The target is a bacterial methylated-DNA–protein-cysteine S-methyltransferase, a repair protein that moves a methyl group from damaged DNA onto one of its own cysteines. The site in question spans a helix and several neighboring loops.

Target sequence: MIRLDLCTEFQQKVLRTEHGIPRGHVSTYQRIAGYLGKPLGARAVGSALANNPFPLIIPCHRAIRSDRTLGGYQGGVGMKRALLEMESISFDDSGRVAAADFFY

Starting binder, a helical miniprotein of 89 residues: QNISKETREMVKEHLSIIKELVEFIAAKGNLSKKLGRNIFRAIKKSLNLLSDEYDELIEEIKEDLAAFFNDGDYEAAERFLRKIRKAIQ

Folding the sequences together gives this model.
Amino acid sequence: MIRLDLCTEFQQKVLRTEHGIPRGHVSTYQRIAGYLGKPLGARAVGSALANNPFPLIIPCHRAIRSDRTLGGYQGGVGMKRALLEMESISFDDSGRVAAADFFY
Amino acid sequence: QNISKETREMVKEHLSIIKELVEFIAAKGNLSKKLGRNIFRAIKKSLNLLSDEYDELIEEIKEDLAAFFNDGDYEAAERFLRKIRKAIQ
Repeated sequence: MIRLDLCTEFQQKVLRTEHGIPRGHVSTYQRIAGYLGKPLGARAVGSALANNPFPLIIPCHRAIRSDRTLGGYQGGVGMKRALLEMESISFDDSGRVAAADFFY
Repeated sequence: QNISKETREMVKEHLSIIKELVEFIAAKGNLSKKLGRNIFRAIKKSLNLLSDEYDELIEEIKEDLAAFFNDGDYEAAERFLRKIRKAIQ
């Protein structure tokens, strides 16, 4: 049985905020941290998403780094890219996300 | 008695994401062995966390997903999709 109590309260907030990113859009760890009222918390957000025990239940693939690189993902960077491409997100020649705007 | 409604909806969303990923990968028809192993490993880890209520379904779809992602068995992908469509309804 899945136990959501494996997630800290902060991690739950981060996961819910990331889940709010619509399909076909991305945000950054920095913008998620700002939305949560923690403007210096981008690294903590990234760690919370990287340690997500349910990477496919809550789609952690829609949060990326501010420099448009993917960051970490429990399924590996290749899977994160596949999930984003499934949602019609484009990548440039250097492998960075080419989205026009970030959500949040 | 019941796993919370929230938990059931999360499980259905999880299975739906896996279904969509399988559909996307199968439609491309160009799955590398390295990518397939990495995807299956992540899916298997995630499915193992869902256990008790869905144990029989989970074991059946793991077999189909392994055949698809590791061995390129597209008929196994179709078997998986049929089972998931029924389970999500």

The target's helix presents G78, M79, A82, L83, E85 and M86. Its loops supply a largely hydrophobic stretch from N52 to I57, a segment from Y73 to G76, and M1, I2 and R23. The binder faces this surface with its first two helices. All structures and effects on binding described here are computed, not measured. Every substitution is in the binder, and each variant is compared with the working design, the best so far, which is initially the starting sequence.

The first variant combines H14R, L35T and S51L. H14 in helix 1 rests on the target's L56 and I57, L35 in helix 2 lies against its G78, and S51 is a loop residue with no lasting contact. The combination is predicted to be damaging, and the binder cannot be placed reliably. A charge beside hydrophobic side chains may be the problem, although the substitutions cannot be judged separately.

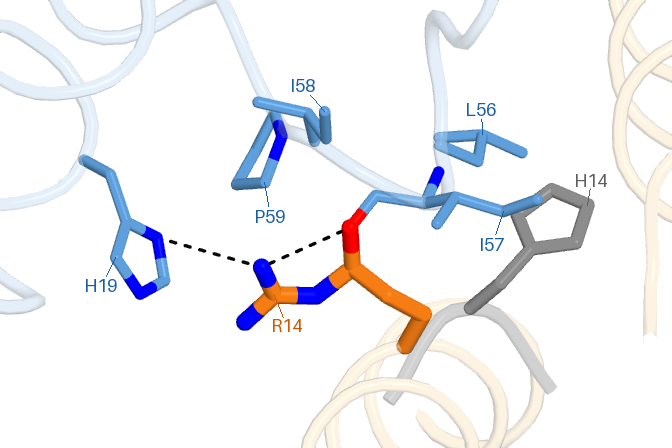
H14R near the target's L56 and I57, with the old side chain in gray, the new one in orange and target residues in blue. Dashes in these pictures mark polar contacts in a single prediction; the text goes by what most predictions agree on, which may be fewer bonds.

Next come E20Y and L50Q. E20 in helix 1 forms a salt bridge with the target's R23 and leans on its M86, while L50, in a loop, only grazes the target's I57. This pair is predicted to be severely damaging, leaving the binding geometry uncertain. Tyrosine cannot supply the negative charge that complements arginine, a plausible source of the loss.

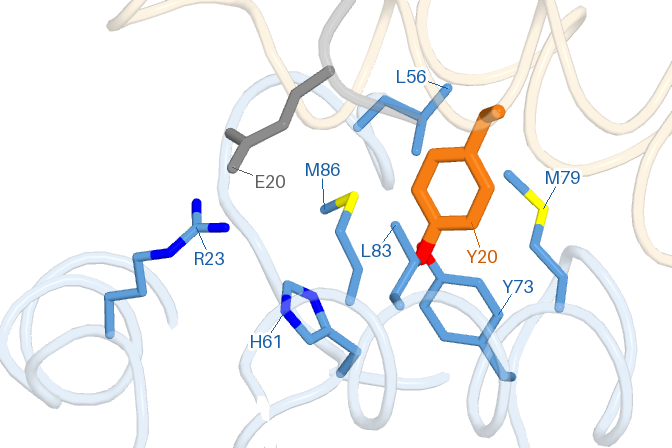
E20Y, overlaid on the working design's pose, with the target's R23, L83 and M86.

A42P and L50F alter a helix 2 alanine that sits against the target's M79, and the leucine at the edge of its I57. The prediction is that they are damaging. The binder shifts, with P42 meeting the target's G75 and M79, and F50 settling against its I57. Added contact need not help, and here proline may distort the helix, since it lacks a backbone NH.

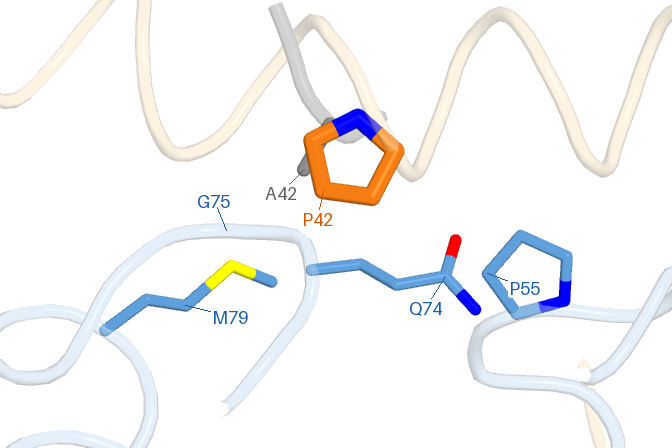
A42P beside the target's G75 and M79.

Another variant pairs I39K with D52Q. I39 in helix 2 touches the target's M79, whereas the binder's D52 is a loop residue with no regular partner. A severely damaging effect is predicted, and no dependable pose emerges. The likelier cause is lysine, whose charge would be poorly accommodated against methionine.

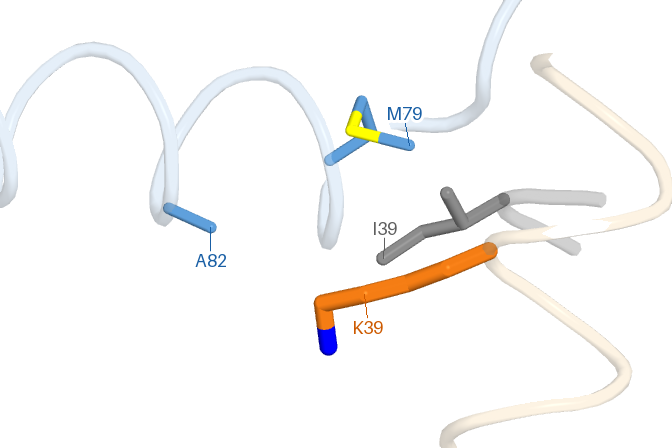
I39K with the target's M79 and A82.

F24R and S51K replace the helix 1 phenylalanine lying across the target's E85 and M86, along with the non-contacting loop serine. Together they are predicted to be severely damaging, and the binder's placement becomes unclear. Arginine might seem a natural partner for E85, but it probably covers M86 less well than a ring does.

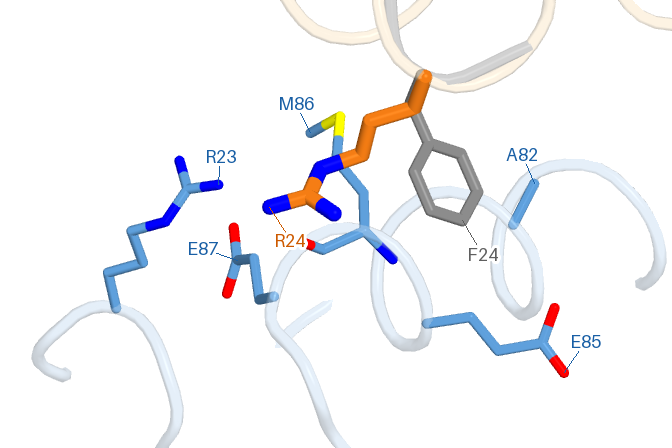
F24R, overlaid on the working design's pose, near the target's E85 and M86.

With E20P and K45L, the changes fall on the glutamate paired with the target's R23 and a helix 2 lysine that brushes its Q74. This variant is predicted to be damaging and has no well-defined pose. Proline removes the charge and is likely to strain helix 1, so either effect could contribute.

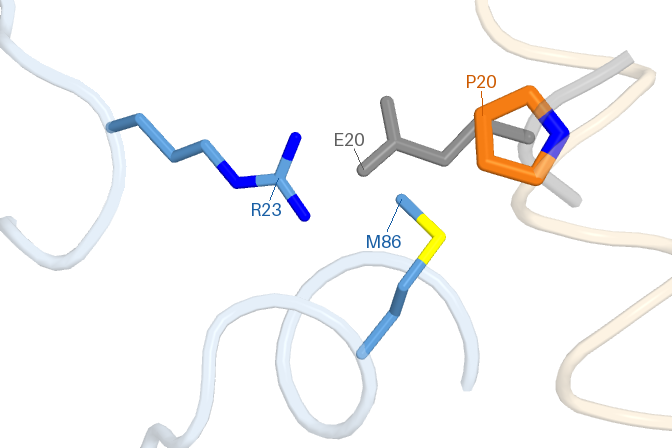
E20P beside the target's R23 and M86.

A42D, N48R and L49I all lie in helix 2. A42 touches the target's M79, N48 has no consistent contact, and L49 rests against the target's F54. The set is predicted to be damaging, with no trustworthy arrangement of the complex. Aspartate would put a charge against a nonpolar surface, and isoleucine's branching may also alter the fit to F54.

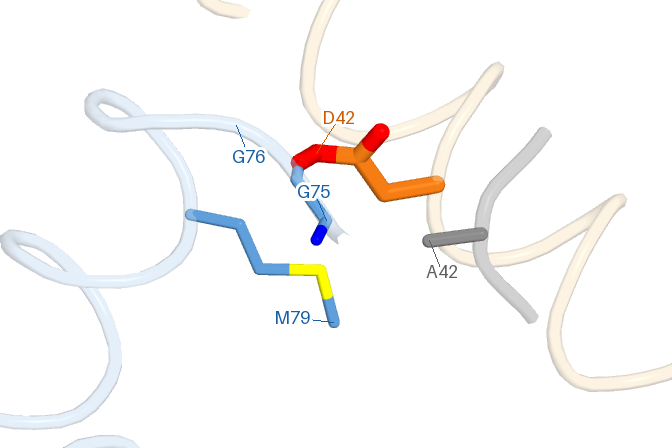
A42D near the target's G75, G76 and M79.

The next variant carries I18L, F24L and L50Q. I18 in helix 1 skims the target's L56, F24 covers its E85 and M86, and L50 just reaches its I57. These substitutions are predicted to be damaging, and the pose is unresolved. Leucine keeps position 24 hydrophobic but loses the flat ring, hinting that shape matters there.

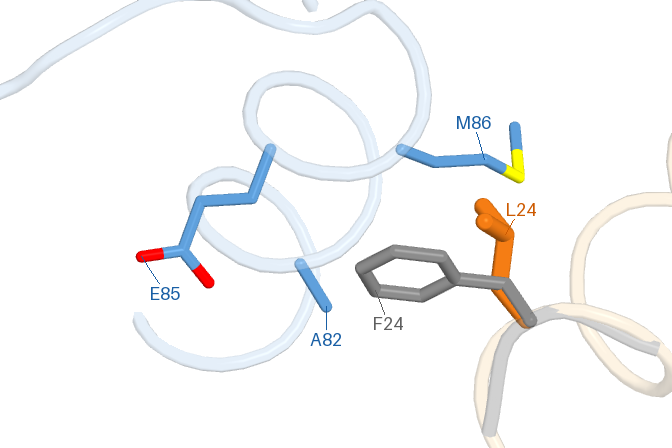
F24L, overlaid on the working design's pose, with the target's A82, E85 and M86.

E13R reverses a helix 1 charge in marginal contact with the target's H19, and L49D replaces the leucine against its F54. The predicted effect is damaging, without a reliable pose. Aspartate is a poor partner for a phenyl ring, making it the more likely cause.

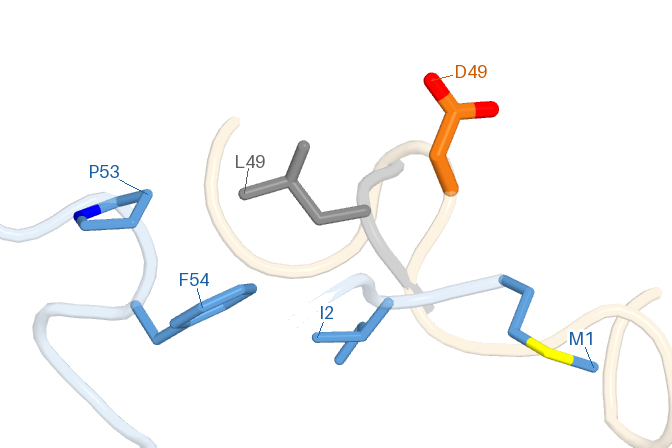
L49D, overlaid on the working design's pose, near the target's P53 and F54.

F24H and I39S change the ring over the target's E85 and M86 and the isoleucine on its M79. This pair is predicted to be advantageous, and both substitutions enter the working design. H24 keeps the old contacts, adds the target's A82 and hydrogen-bonds to E85, while S39 still touches M79. The binder's L21, already against the target's L83 and M86, now reaches M79 and A82, and the binder's I25 also meets A82. Histidine offers a ring with polar atoms, and the smaller serine may let the helices sit closer, but their shares of the gain are unknown.

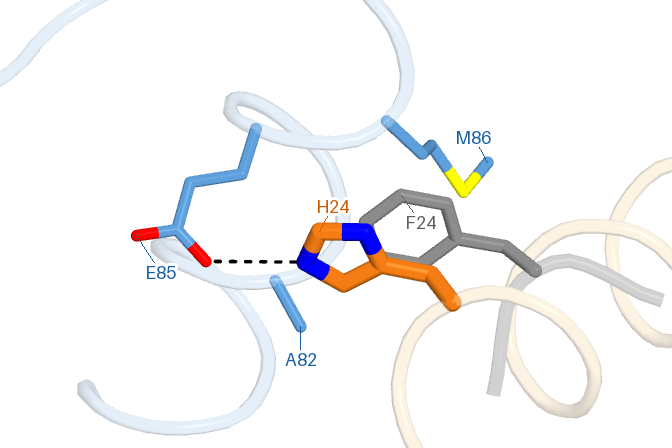
F24H with the target's A82, E85 and M86.

On this background, E6W changes a helix 1 residue with no stable contact, and H24V replaces the histidine touching the target's A82, E85 and M86. The result is predicted to be severely damaging. W6 finds no partner, and V24 retains only M86. The binder's S39 loses the target's M79, though its S46 meets the target's P55. Valine probably lacks the reach of histidine, and its side chain cannot hydrogen-bond.

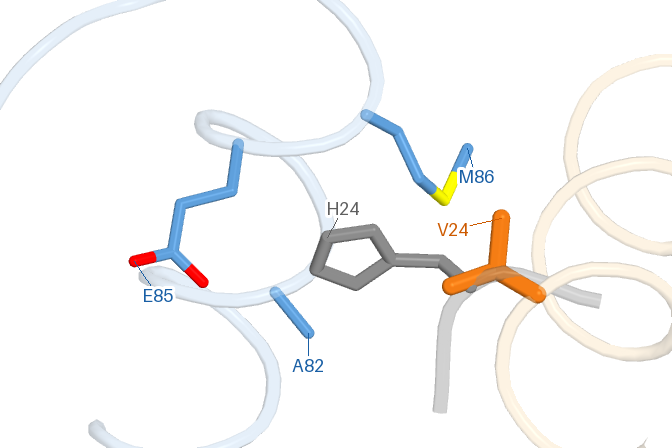
H24V beside the target's A82, E85 and M86.

H14L, L21Y and A42I come next. H14 rests on the target's L56 and I57, L21 on its M79, A82, L83 and M86, and A42 on its M79. The combination is predicted to be strongly advantageous, and all three substitutions are carried forward.

L14 and Y21 keep their predecessors' partners, while I42 spreads across the target's P55, L56, Q74, G75 and M79. The binder's N38 gains G75, and its S46 hydrogen-bonds to the backbone of P55. H24 trades its hydrogen bond to E85 for one to the backbone of A82, and the binder's I25 loses A82. Leucine plausibly suits its nonpolar neighbors better than histidine, and tyrosine and isoleucine may fill spare room, though none is tested alone.

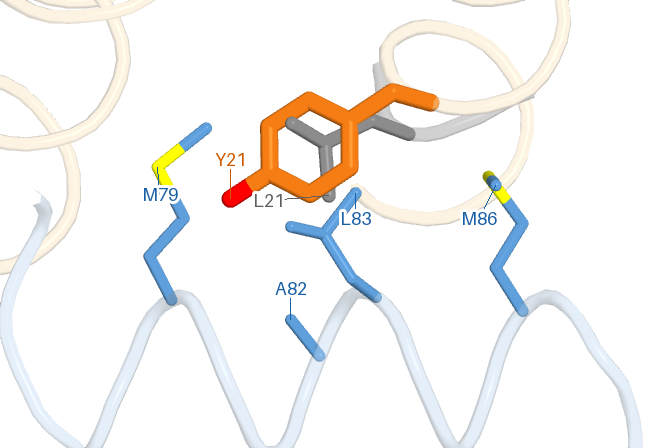
L21Y among the target's M79, A82, L83 and M86.

T7E in helix 1 and D55P in helix 3 alter binder residues with no persistent target contact. They are predicted to be tolerated, with essentially no change, and are not retained. E7 grazes the target's M1, the new proline remains uninvolved, and the binder's K45 picks up the target's P53. Both positions appear peripheral.

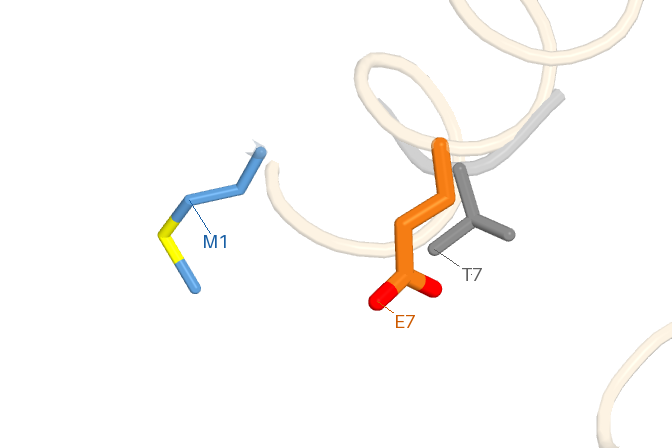
T7E near the target's M1.

I18Y, K45L and S46V are made together. I18 skims the target's L56, K45 lies on its P55 and hydrogen-bonds to its Q74, and S46 bonds to the P55 backbone. The variant is predicted to be severely damaging. In a shifted pose, Y18 hydrogen-bonds to the target's Y73 and touches M79 and L83, L45 moves to F54, and V46 disengages. The binder's L14 exchanges L56 for I58, and its H24 loses A82 entirely. The bulky tyrosine may displace the binder just as the helix 2 hydrogen bonds that help locate it are removed.

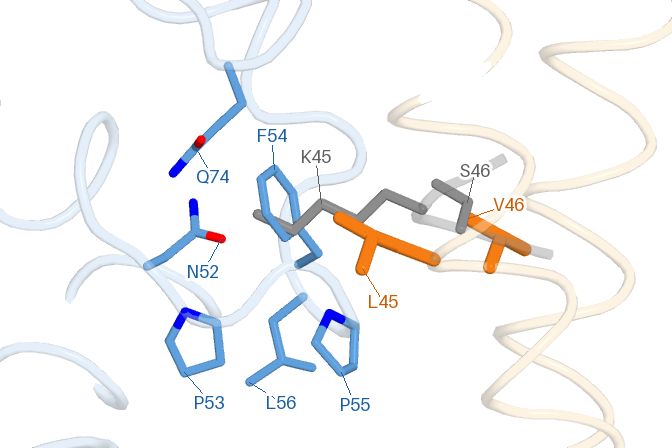
K45L and S46V with the target's F54, P55 and Q74.

T7E is then paired with S51K, again at positions lacking regular contact. The pair is predicted to be tolerated, making no real difference, and the working design stands. E7 brushes the target's M1, K51 has no partner, and the binder's K45 gains the target's P53. This points to F24R as the trouble in the earlier S51K variant, although the background differs.

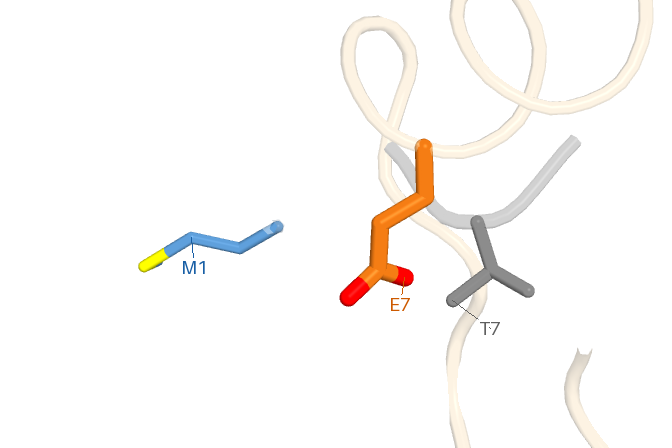
T7E beside the target's M1.

Another variant joins T7E to I84V in helix 4, where neither original residue engages the target. The prediction is again that they are tolerated, with binding about level, and neither is kept. The new side chains make no lasting contact, which probably explains the indifference, and the binder's K45 once more reaches the target's P53.

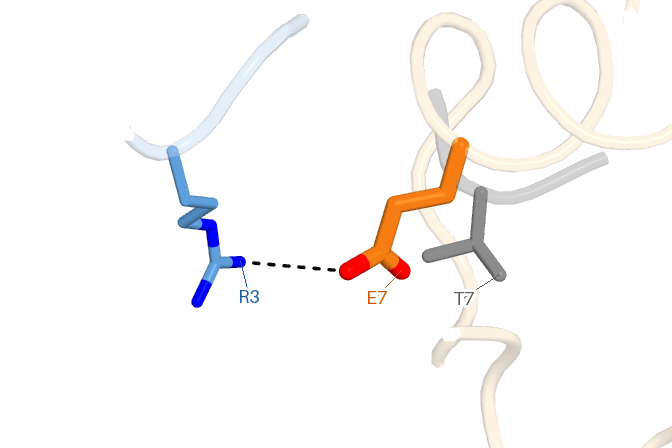
T7E with the target's R3.

H24F and S39I restore starting residues, accompanied by S46E. H24 touches the target's A82, E85 and M86, S39 touches its M79, and H24 and S46 hydrogen-bond to its backbone. This set is predicted to be severely damaging. F24 keeps only M86, I39 stays on M79, and E46 lies against F54, P55 and L56, bonding to the L56 backbone. The binder's M10 gains F54, but its E20 loses M86 and its Y21 loses M79 and A82. Larger side chains may be prying the binder away from the target's helix.

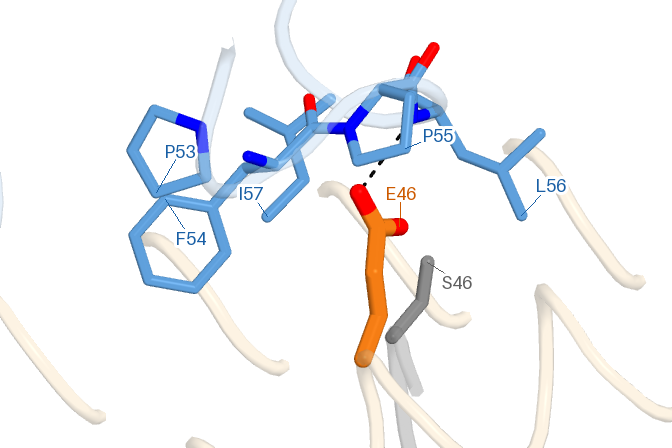
S46E with the target's F54, P55 and L56.

M10R, Y21M and L35H replace a helix 1 methionine on the target's M1 and I57, the tyrosine on its M79, A82, L83 and M86, and the leucine on its G78 and M79. They are predicted to be severely damaging. R10 only skims M1 and I2, H35 only skims G78, and M21 gives up A82 while reaching L56. The binder's H24 switches its hydrogen bond from A82 back to E85, its S46 gains L56, and its L49 gains I57. These additions apparently cannot offset losing the tyrosine ring and putting polar groups on nonpolar patches.

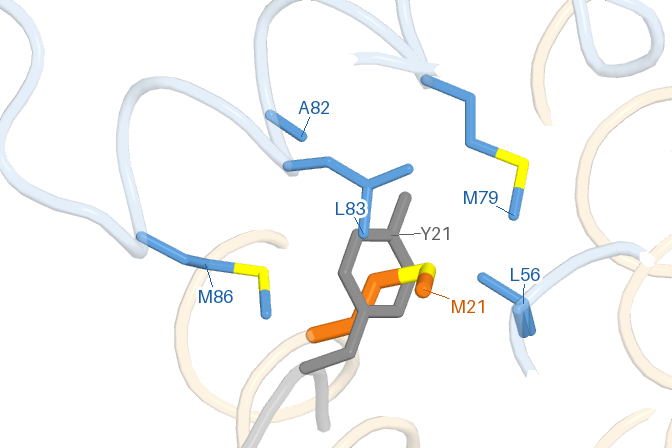
Y21M among the target's L56, M79, A82, L83 and M86.

The best design overall carries H14L, L21Y, F24H, I39S and A42I. It is predicted to bind far better than the start, with a confidently modelled interface.

Final sequence: QNISKETREMVKELLSIIKEYVEHIAAKGNLSKKLGRNSFRIIKKSLNLLSDEYDELIEEIKEDLAAFFNDGDYEAAERFLRKIRKAIQ

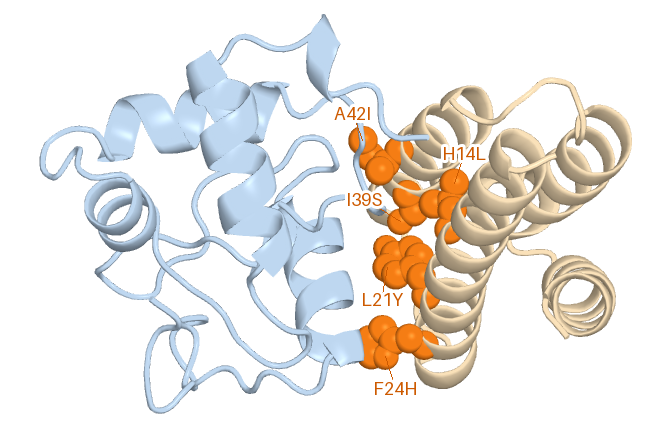
The final complex, with the target in pale blue, the binder in pale orange and side chains that differ from the start as orange spheres.

For this target, the predictions favor a closely fitted hydrophobic core bordered by polar contacts. Against the target's helix, they favor tyrosine at binder position 21, histidine at 24, a small residue such as serine at 39, and leucine at 35. Against its loops, they favor nonpolar side chains: M10 on M1 and I57, L14 and I17 on L56, L49 on F54, and I42 bridging P55, G75 and M79. Around the edge, the binder's E20 and K28 form salt bridges with the target's R23 and E85, respectively, its R41 and K45 hydrogen-bond to Q74, and its S46 bonds to the P55 backbone.

The predictions disfavor charges on the nonpolar patches, proline in the contacting helices, loss of the ring at position 24, and loss of the polar contacts at 20, 45 and 46. Changes at binder positions 7, 51, 55 and 84 appear to matter little. Because substitutions were always made in groups, these preferences are inferences, firmest where several variants agree.